Biochemist: The target is an archaeal Nitrosopumilus output domain-containing protein, possibly just one domain of it, and the binder is a nanobody.

Target: MIRYTNNDLLHKALVCLAIETALIEIGKPVYDKVLNDLFEKYHCYLTDCYEHPEYLNEVLRGLYGNSHEVIVKSIKKQLEEFSYKKPVERFLQAISQ

Starting nanobody: DVQLVESGGGLVQPGGSLRLSCAASGDKGIPNLMGWYRQAPGKQRELVATITSMLDEVYADSVKGRFTISRDNAKNTVYLQMNSLRPEDTAVYYCNALRRDENGRWRDYWGQGTLVTVSS

The two are predicted to dock like this:
């Protein structure tokens, strides 16, 4: 079970930072609502969205419909410097669906 | 432009506890991400735990349930409570901070490290 590296853990932390930064830039109420819905629906936290980008995508779509794309674009902007890393690229692709 | 000062390292027996502190100072705002790395002799530096300014926590699997990261944004200080310590936790522990610069780019900063030794 030594598939995980500290590099992967760093990517998880950076993704979490990107999501919260994007949400807070819109507003604290948006941040709070997304966290609440993730916990209520999936019993998870923002840090779990790295491994489960579909949870984040479903919560954003459910709350904001087509407007969720603005949030996705903001997250992409926050991760722009790291998007050349394969795990970050995969995360960004998954939330873009 | 961010200075990090670690404290709290020392010698402890297996099963013991230590609390590390890292005070961030500088002429800029609160770092967006702070955390702890460790480096054991002959090994690469590895991430132990991180915490955002919104208090979201990430842990390495090897420390989950034993270590707790916390942050006091008013004091610009991050803590690592280390419980149920094992010999494998012996390492130099480094504080790290990630901050956005004036151009919107991420920059990281490192402390000098504090030694933790877990031995009988």
């Amino acid at each position: 079970m030594i598939r995980y590296t500290n590099n992967d853990l760093l990517h998880k932390a950076l993704v979490c930072l990107a999501i919260e930064t994007a949400l807070i830039e819109i507003g604290k109420p948006v941040y709070d609502k997304v966290l609440n819905d993730l916990f209520e629906k999936y019993h998870c936290y923002l840090t779990d969205c790295y491994e489960h980008p579909e949870y984040l995508n479903e919560v954003l779509r459910g709350l904001y419909g087509n407007s969720h794309e603005v949030i996705v674009k903001s997250i992409k902007k926050q991760l722009e410097e790291f998007s050349y890393k394969k795990p970050v690229e995969r995360f960004l692709q998954a939330i873009s669906q | 432009d961010v200075q990090l000062v670690e404290s709290g390292g020392g010698l402890v027996q297996p099963g013991g506890s230590l609390r590390l502190s890292c005070a961030a100072s500088g002429d800029k705002g609160i770092p967006n991400l702070m955390g702890w790395y460790r480096q054991a002799p002959g090994k690469q530096r590895e991430l132990v735990a991180t915490i955002t300014s919104m208090l979201d926590e990430v842990y390495a699997d090897s420390v989950k349930g034993r270590f707790t990261i916390s942050r006091d944004n008013a004091k610009n200080t991050v803590y690592l409570q280390m419980n149920s310590l094992r010999p494998e936790d012996t390492a130099v522990y480094y504080c790290n901070a990630l901050r956005r610069d004036e151009n919107g780019r991420w920059r990281d900063y490192w402390g000098q490290g504090t030694l933790v030794t877990v031995s009988s």

Where is the site?

Structural biologist: It is mostly helical, taking in target residues from Leu9 to Tyr31, Leu46 and Thr47, and Gln78 to Phe82, plus the N-terminal loop. Numbering is sequential along each chain, with no antibody scheme. Every structure and binding outcome here is computed, not measured.

Biochemist: Take p.Met54Ser, in the binder's CDR2.

Structural biologist: It is a poorer predicted binder than the start. Met54 lies against the target's Glu20, Ile24, Lys28 and Tyr31, whereas serine offers only a hydrogen bond to Glu20. That patch probably needs a larger side chain to cover it.

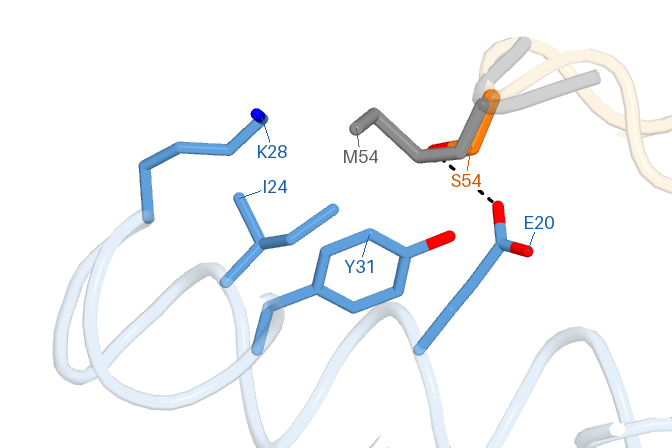
The p.Met54Ser swap beside target Glu20, Ile24, Lys28 and Tyr31, with the old side chain gray, the new one orange and target residues blue. Only one of the repeated predictions is pictured each time, with dashes for its possible hydrogen bonds; the text follows the consensus of the predictions, so the two can differ.

Biochemist: What about p.Val58Leu, also in CDR2?

Structural biologist: That is a predicted gain and becomes the running best. Both side chains meet the target's Leu9, Lys12, Ala13 and Thr47. Elsewhere, binder Trp106 settles against target Glu81 and binder Thr50 leaves target Ala13. Leucine may fit this largely nonpolar patch better here, but the contacts give no clear reason.

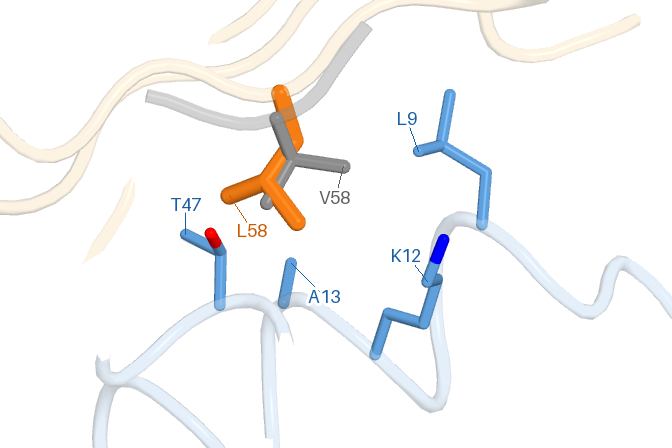
The p.Val58Leu swap with target Leu9, Lys12, Ala13 and Thr47.

Biochemist: On that background, p.Thr52Val with p.Leu58Ile?

Structural biologist: The CDR2 pair gives a predicted loss. Valine rests on the target's Ala13, Cys16 and Leu17 but lacks the hydroxyl for threonine's hydrogen bond to Glu20. Isoleucine loses target Leu9, and binder Met54 slips off target Ile24 and Tyr31. New contacts elsewhere apparently don't compensate, and this variant cannot separate the swaps.

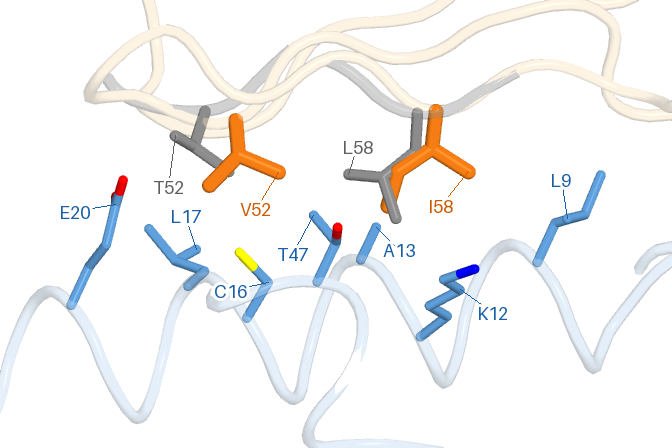
The p.Thr52Val and p.Leu58Ile swaps with target Leu9, Lys12, Ala13, Cys16, Leu17, Glu20 and Thr47.

Biochemist: And p.Thr52His with p.Asp56Glu?

Structural biologist: This is a far poorer predicted binder than the running best. It cannot be placed reliably on the target, so there are no new contacts to read. Histidine might crowd the space Thr52 occupies by target Leu17 and Glu20, while glutamate keeps a negative charge that could repel Glu20. Either or both could be responsible.

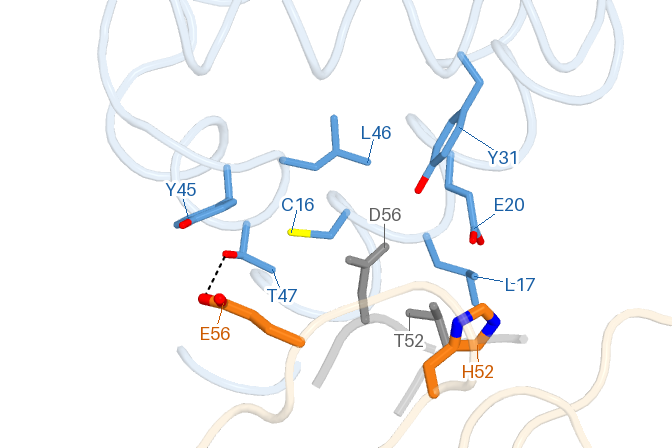
The p.Thr52His and p.Asp56Glu swaps with target Cys16, Leu17, Glu20, Tyr31, Leu46 and Thr47.

Biochemist: How does p.Asp56Asn fare?

Structural biologist: It is a better predicted binder, and we carry it forward. Asp56 touches the target's Cys16 and Thr47 but sits near the like charge of Glu20. Asparagine keeps Cys16 and hydrogen-bonds to Glu20 and Tyr31, while binder Ser53 also bonds to Glu20. A neutral amide of similar size plausibly turns repulsion into attraction.

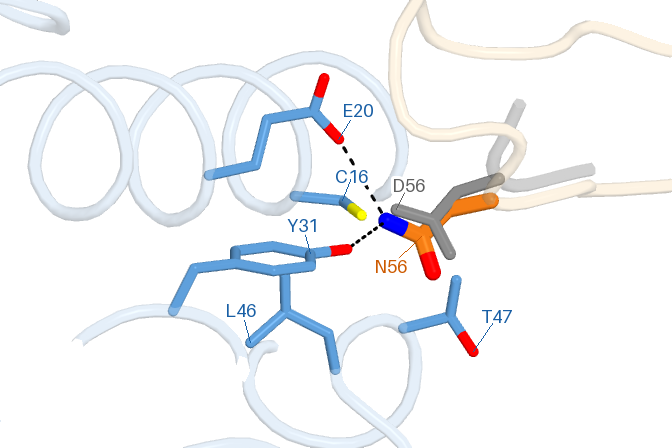
The p.Asp56Asn swap with target Cys16, Glu20, Tyr31, Leu46 and Thr47.

Biochemist: In CDR3, what does p.Gly104Tyr do?

Structural biologist: Predicted binding is essentially unchanged, so the running best stands. Glycine and tyrosine both merely graze target Glu81, leaving the ring little to do.

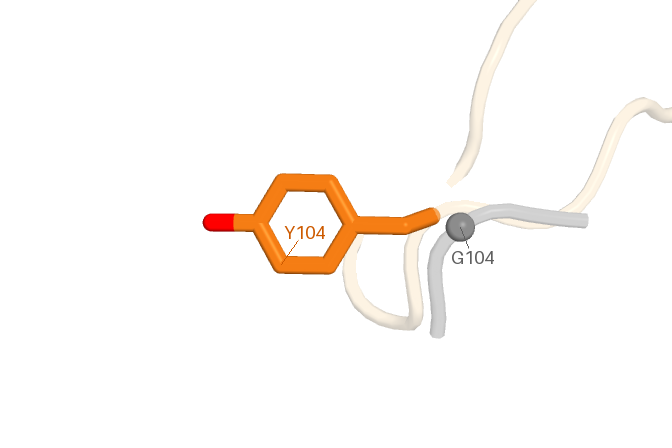
The p.Gly104Tyr swap, with no target residue near enough to draw.

Biochemist: And p.Glu57Ile, in CDR2, together with p.Gly104Tyr?

Structural biologist: Together they bring a predicted gain, and both enter the running best. Before and after, position 57 only brushes target Thr47, and 104 target Glu81. The differences lie elsewhere: binder Arg100 forms a salt bridge with target Glu25, binder Asn56 reaches target Leu46, and binder Leu33 replaces Asn32 against target Leu17. Since tyrosine alone is neutral, Ile57 seems to matter, perhaps indirectly, though it may need Tyr104.

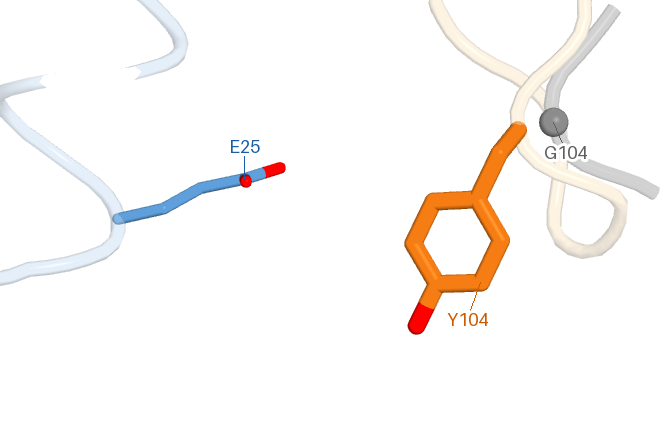
The p.Gly104Tyr swap with target Glu25.

Biochemist: What happens with p.Thr50Ala and p.Leu58Glu?

Structural biologist: The result is a poorer predicted binder. In CDR2, Thr50 sits against target Ala13, which alanine hardly reaches. Glu58 keeps the target's Leu9, Lys12 and Thr47 but also loses Ala13, and forms no salt bridge with Lys12. Uncovering Ala13 or putting charge on a greasy patch could explain it, but neither swap is isolated.

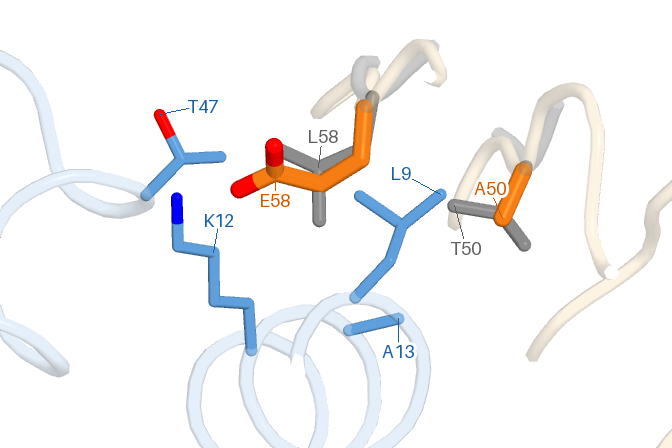
The p.Thr50Ala and p.Leu58Glu swaps with target Leu9, Lys12, Ala13 and Thr47.

Biochemist: What of the reversion p.Leu58Val?

Structural biologist: It comes out level in predicted binding, and leucine stays. Valine loses the target's Lys12 but retains Leu9, Ala13 and Thr47. Leucine's earlier advantage therefore seems to depend on the surrounding sequence.

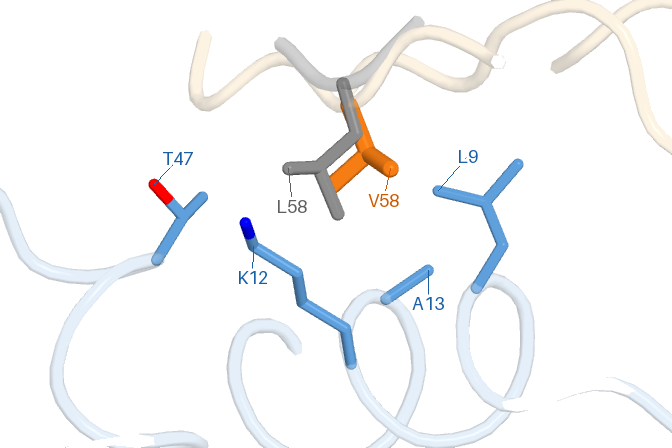
The p.Leu58Val swap with target Leu9, Lys12, Ala13 and Thr47.

Biochemist: And p.Leu58Ile by itself?

Structural biologist: There is no appreciable predicted change, so it isn't kept. Isoleucine holds the target's Lys12, Ala13 and Thr47 but gives up Leu9, and binder Arg100's salt bridge disappears. This tolerance casts suspicion on p.Thr52Val in the earlier pair, although the background differs.

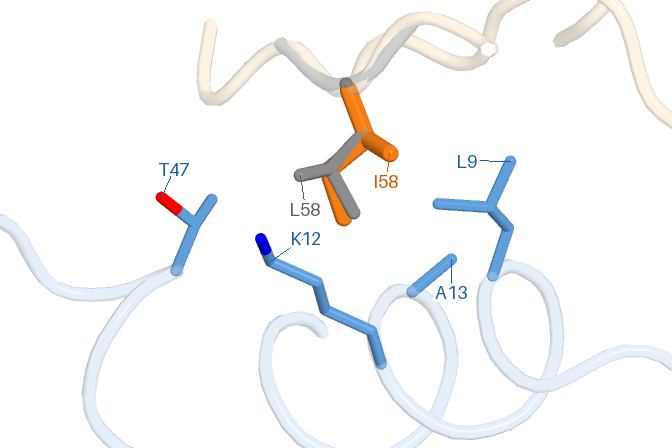
The p.Leu58Ile swap with target Leu9, Lys12, Ala13 and Thr47.

Biochemist: How about p.Asp108Val, in CDR3?

Structural biologist: Neither a predicted gain nor a loss, and aspartate remains. Asp108 hydrogen-bonds to the backbone of target Met1 and leans on Ile2. Valine makes no lasting contact, and binder Arg100's salt bridge goes too, so these interactions appear dispensable.

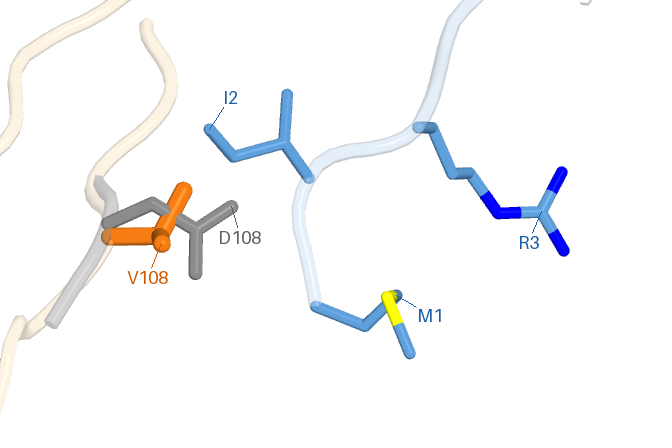
The p.Asp108Val swap with target Met1, Ile2 and Arg3.

Biochemist: What does p.Arg100Gln do in the same loop?

Structural biologist: It matches the running best in predicted binding without replacing it. Arginine pairs with target Glu25 and hydrogen-bonds to Gln78. Glutamine drops the salt bridge but lies along Gln78 and bonds to its backbone. New binder contacts with target Ala13 and Leu17 may offset any cost.

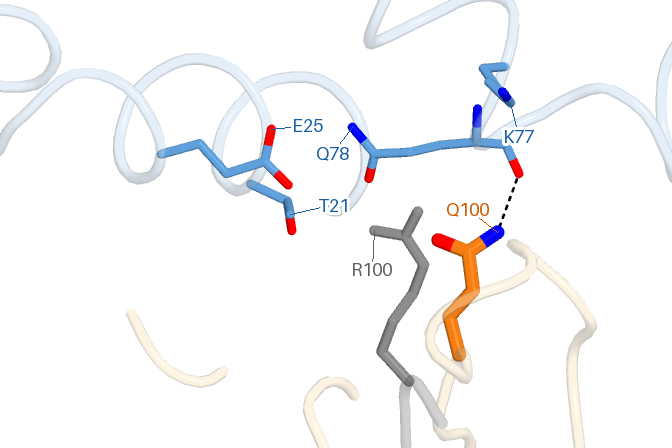
The p.Arg100Gln swap with target Thr21, Glu25, Lys77 and Gln78.

Biochemist: And p.Trp106Leu?

Structural biologist: Predicted binding holds steady, and tryptophan stays. This CDR3 residue covers the target's Leu17, Thr21, Glu81 and Phe82 and hydrogen-bonds to Gln78's backbone. Leucine keeps only Leu17, Phe82 and a bond from its own backbone to Glu81. Those may be the important part, though binder Tyr104 and Arg105 also pick up contacts.

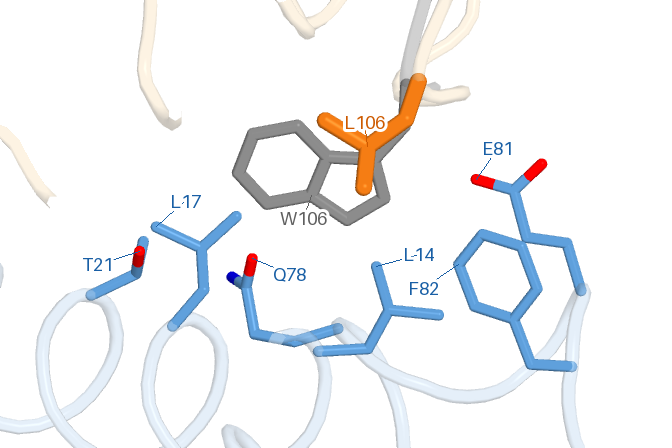
The p.Trp106Leu swap with target Leu14, Leu17, Thr21, Gln78, Glu81 and Phe82.

Biochemist: Back in CDR2, what about p.Met54Tyr?

Structural biologist: It is a comparable predicted binder and is not adopted. Like methionine, tyrosine spans the target's Glu20, Ile24, Lys28 and Tyr31 and bonds to Glu20 through its backbone, although binder Ser53 loses its bond to Glu20. Set beside serine, this suggests that coverage matters more than exact shape.

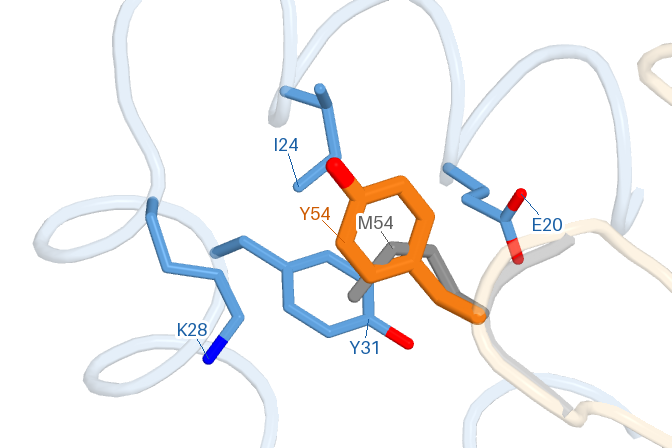
The p.Met54Tyr swap with target Glu20, Ile24, Lys28 and Tyr31.

Biochemist: What if p.Leu58Val and p.Asp108Val are combined?

Structural biologist: The prediction shows no real change, so neither is kept. Val58 touches the target's Leu9, Lys12 and Ala13 but not Thr47, and Val108 lets go of Met1 and Ile2. Each swap is tolerated alone, and so is the pair.

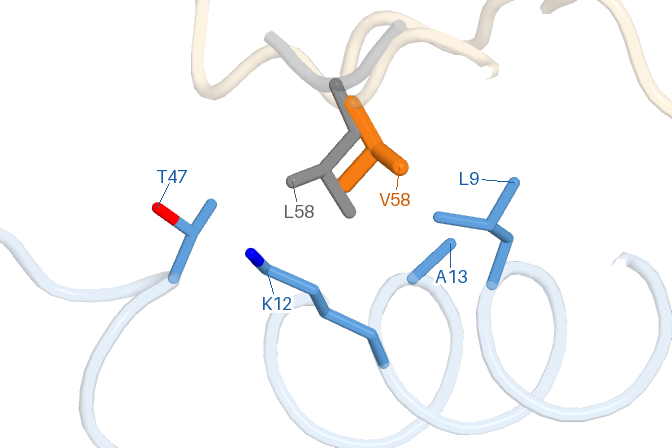
The p.Leu58Val swap with target Leu9, Lys12, Ala13 and Thr47.

Biochemist: And p.Leu98Thr, in CDR3?

Structural biologist: That leaves predicted binding about where it is. Leu98 rests against target Ile2, while the smaller threonine only skims target Leu17. Again, the target's N-terminus seems to contribute little.

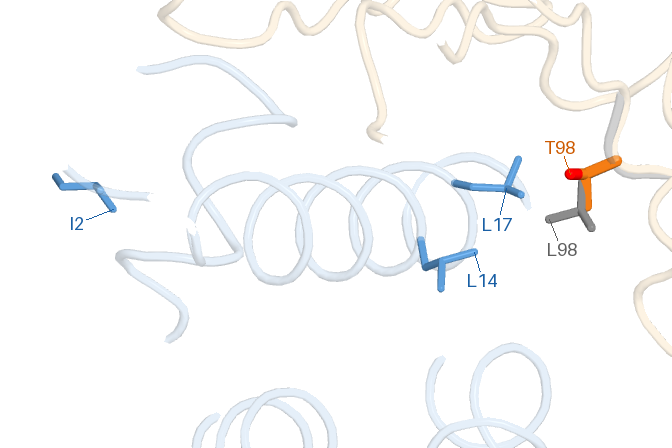
The p.Leu98Thr swap with target Ile2, Leu14 and Leu17.

Biochemist: Which design is best overall?

Structural biologist: The one carrying p.Asp56Asn, p.Glu57Ile, p.Val58Leu and p.Gly104Tyr. It is a far better predicted binder than the start, with a confidently modelled interface.

Final nanobody: DVQLVESGGGLVQPGGSLRLSCAASGDKGIPNLMGWYRQAPGKQRELVATITSMLNILYADSVKGRFTISRDNAKNTVYLQMNSLRPEDTAVYYCNALRRDENYRWRDYWGQGTLVTVSS

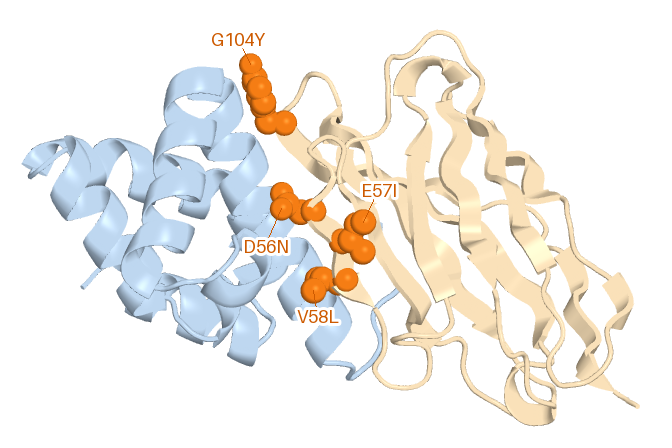
The final complex, with the target pale blue, the binder pale orange and side chains that differ from the start as orange spheres.

Biochemist: So what does this target want from a binder?

Structural biologist: The predictions favor neutral hydrogen-bond donors around target Glu20, supplied by binder Thr52, Ser53 and Asn56. They favor a large side chain at binder 54, methionine or tyrosine, and an aliphatic one at 58, which covers the target's Leu9 and Ala13 patch alongside binder Leu47 and Thr50. Ile57 with Tyr104 is also favored, for unclear reasons. In CDR3, tryptophan or leucine at 106 suits target Leu17 and Phe82, while positions 98, 100 and 108 tolerate the swaps tried. The predictions argue against serine at 54 and an acid at 56. Less certainly, because the evidence comes from paired swaps, avoid valine or histidine at 52, alanine at 50 and glutamate at 58.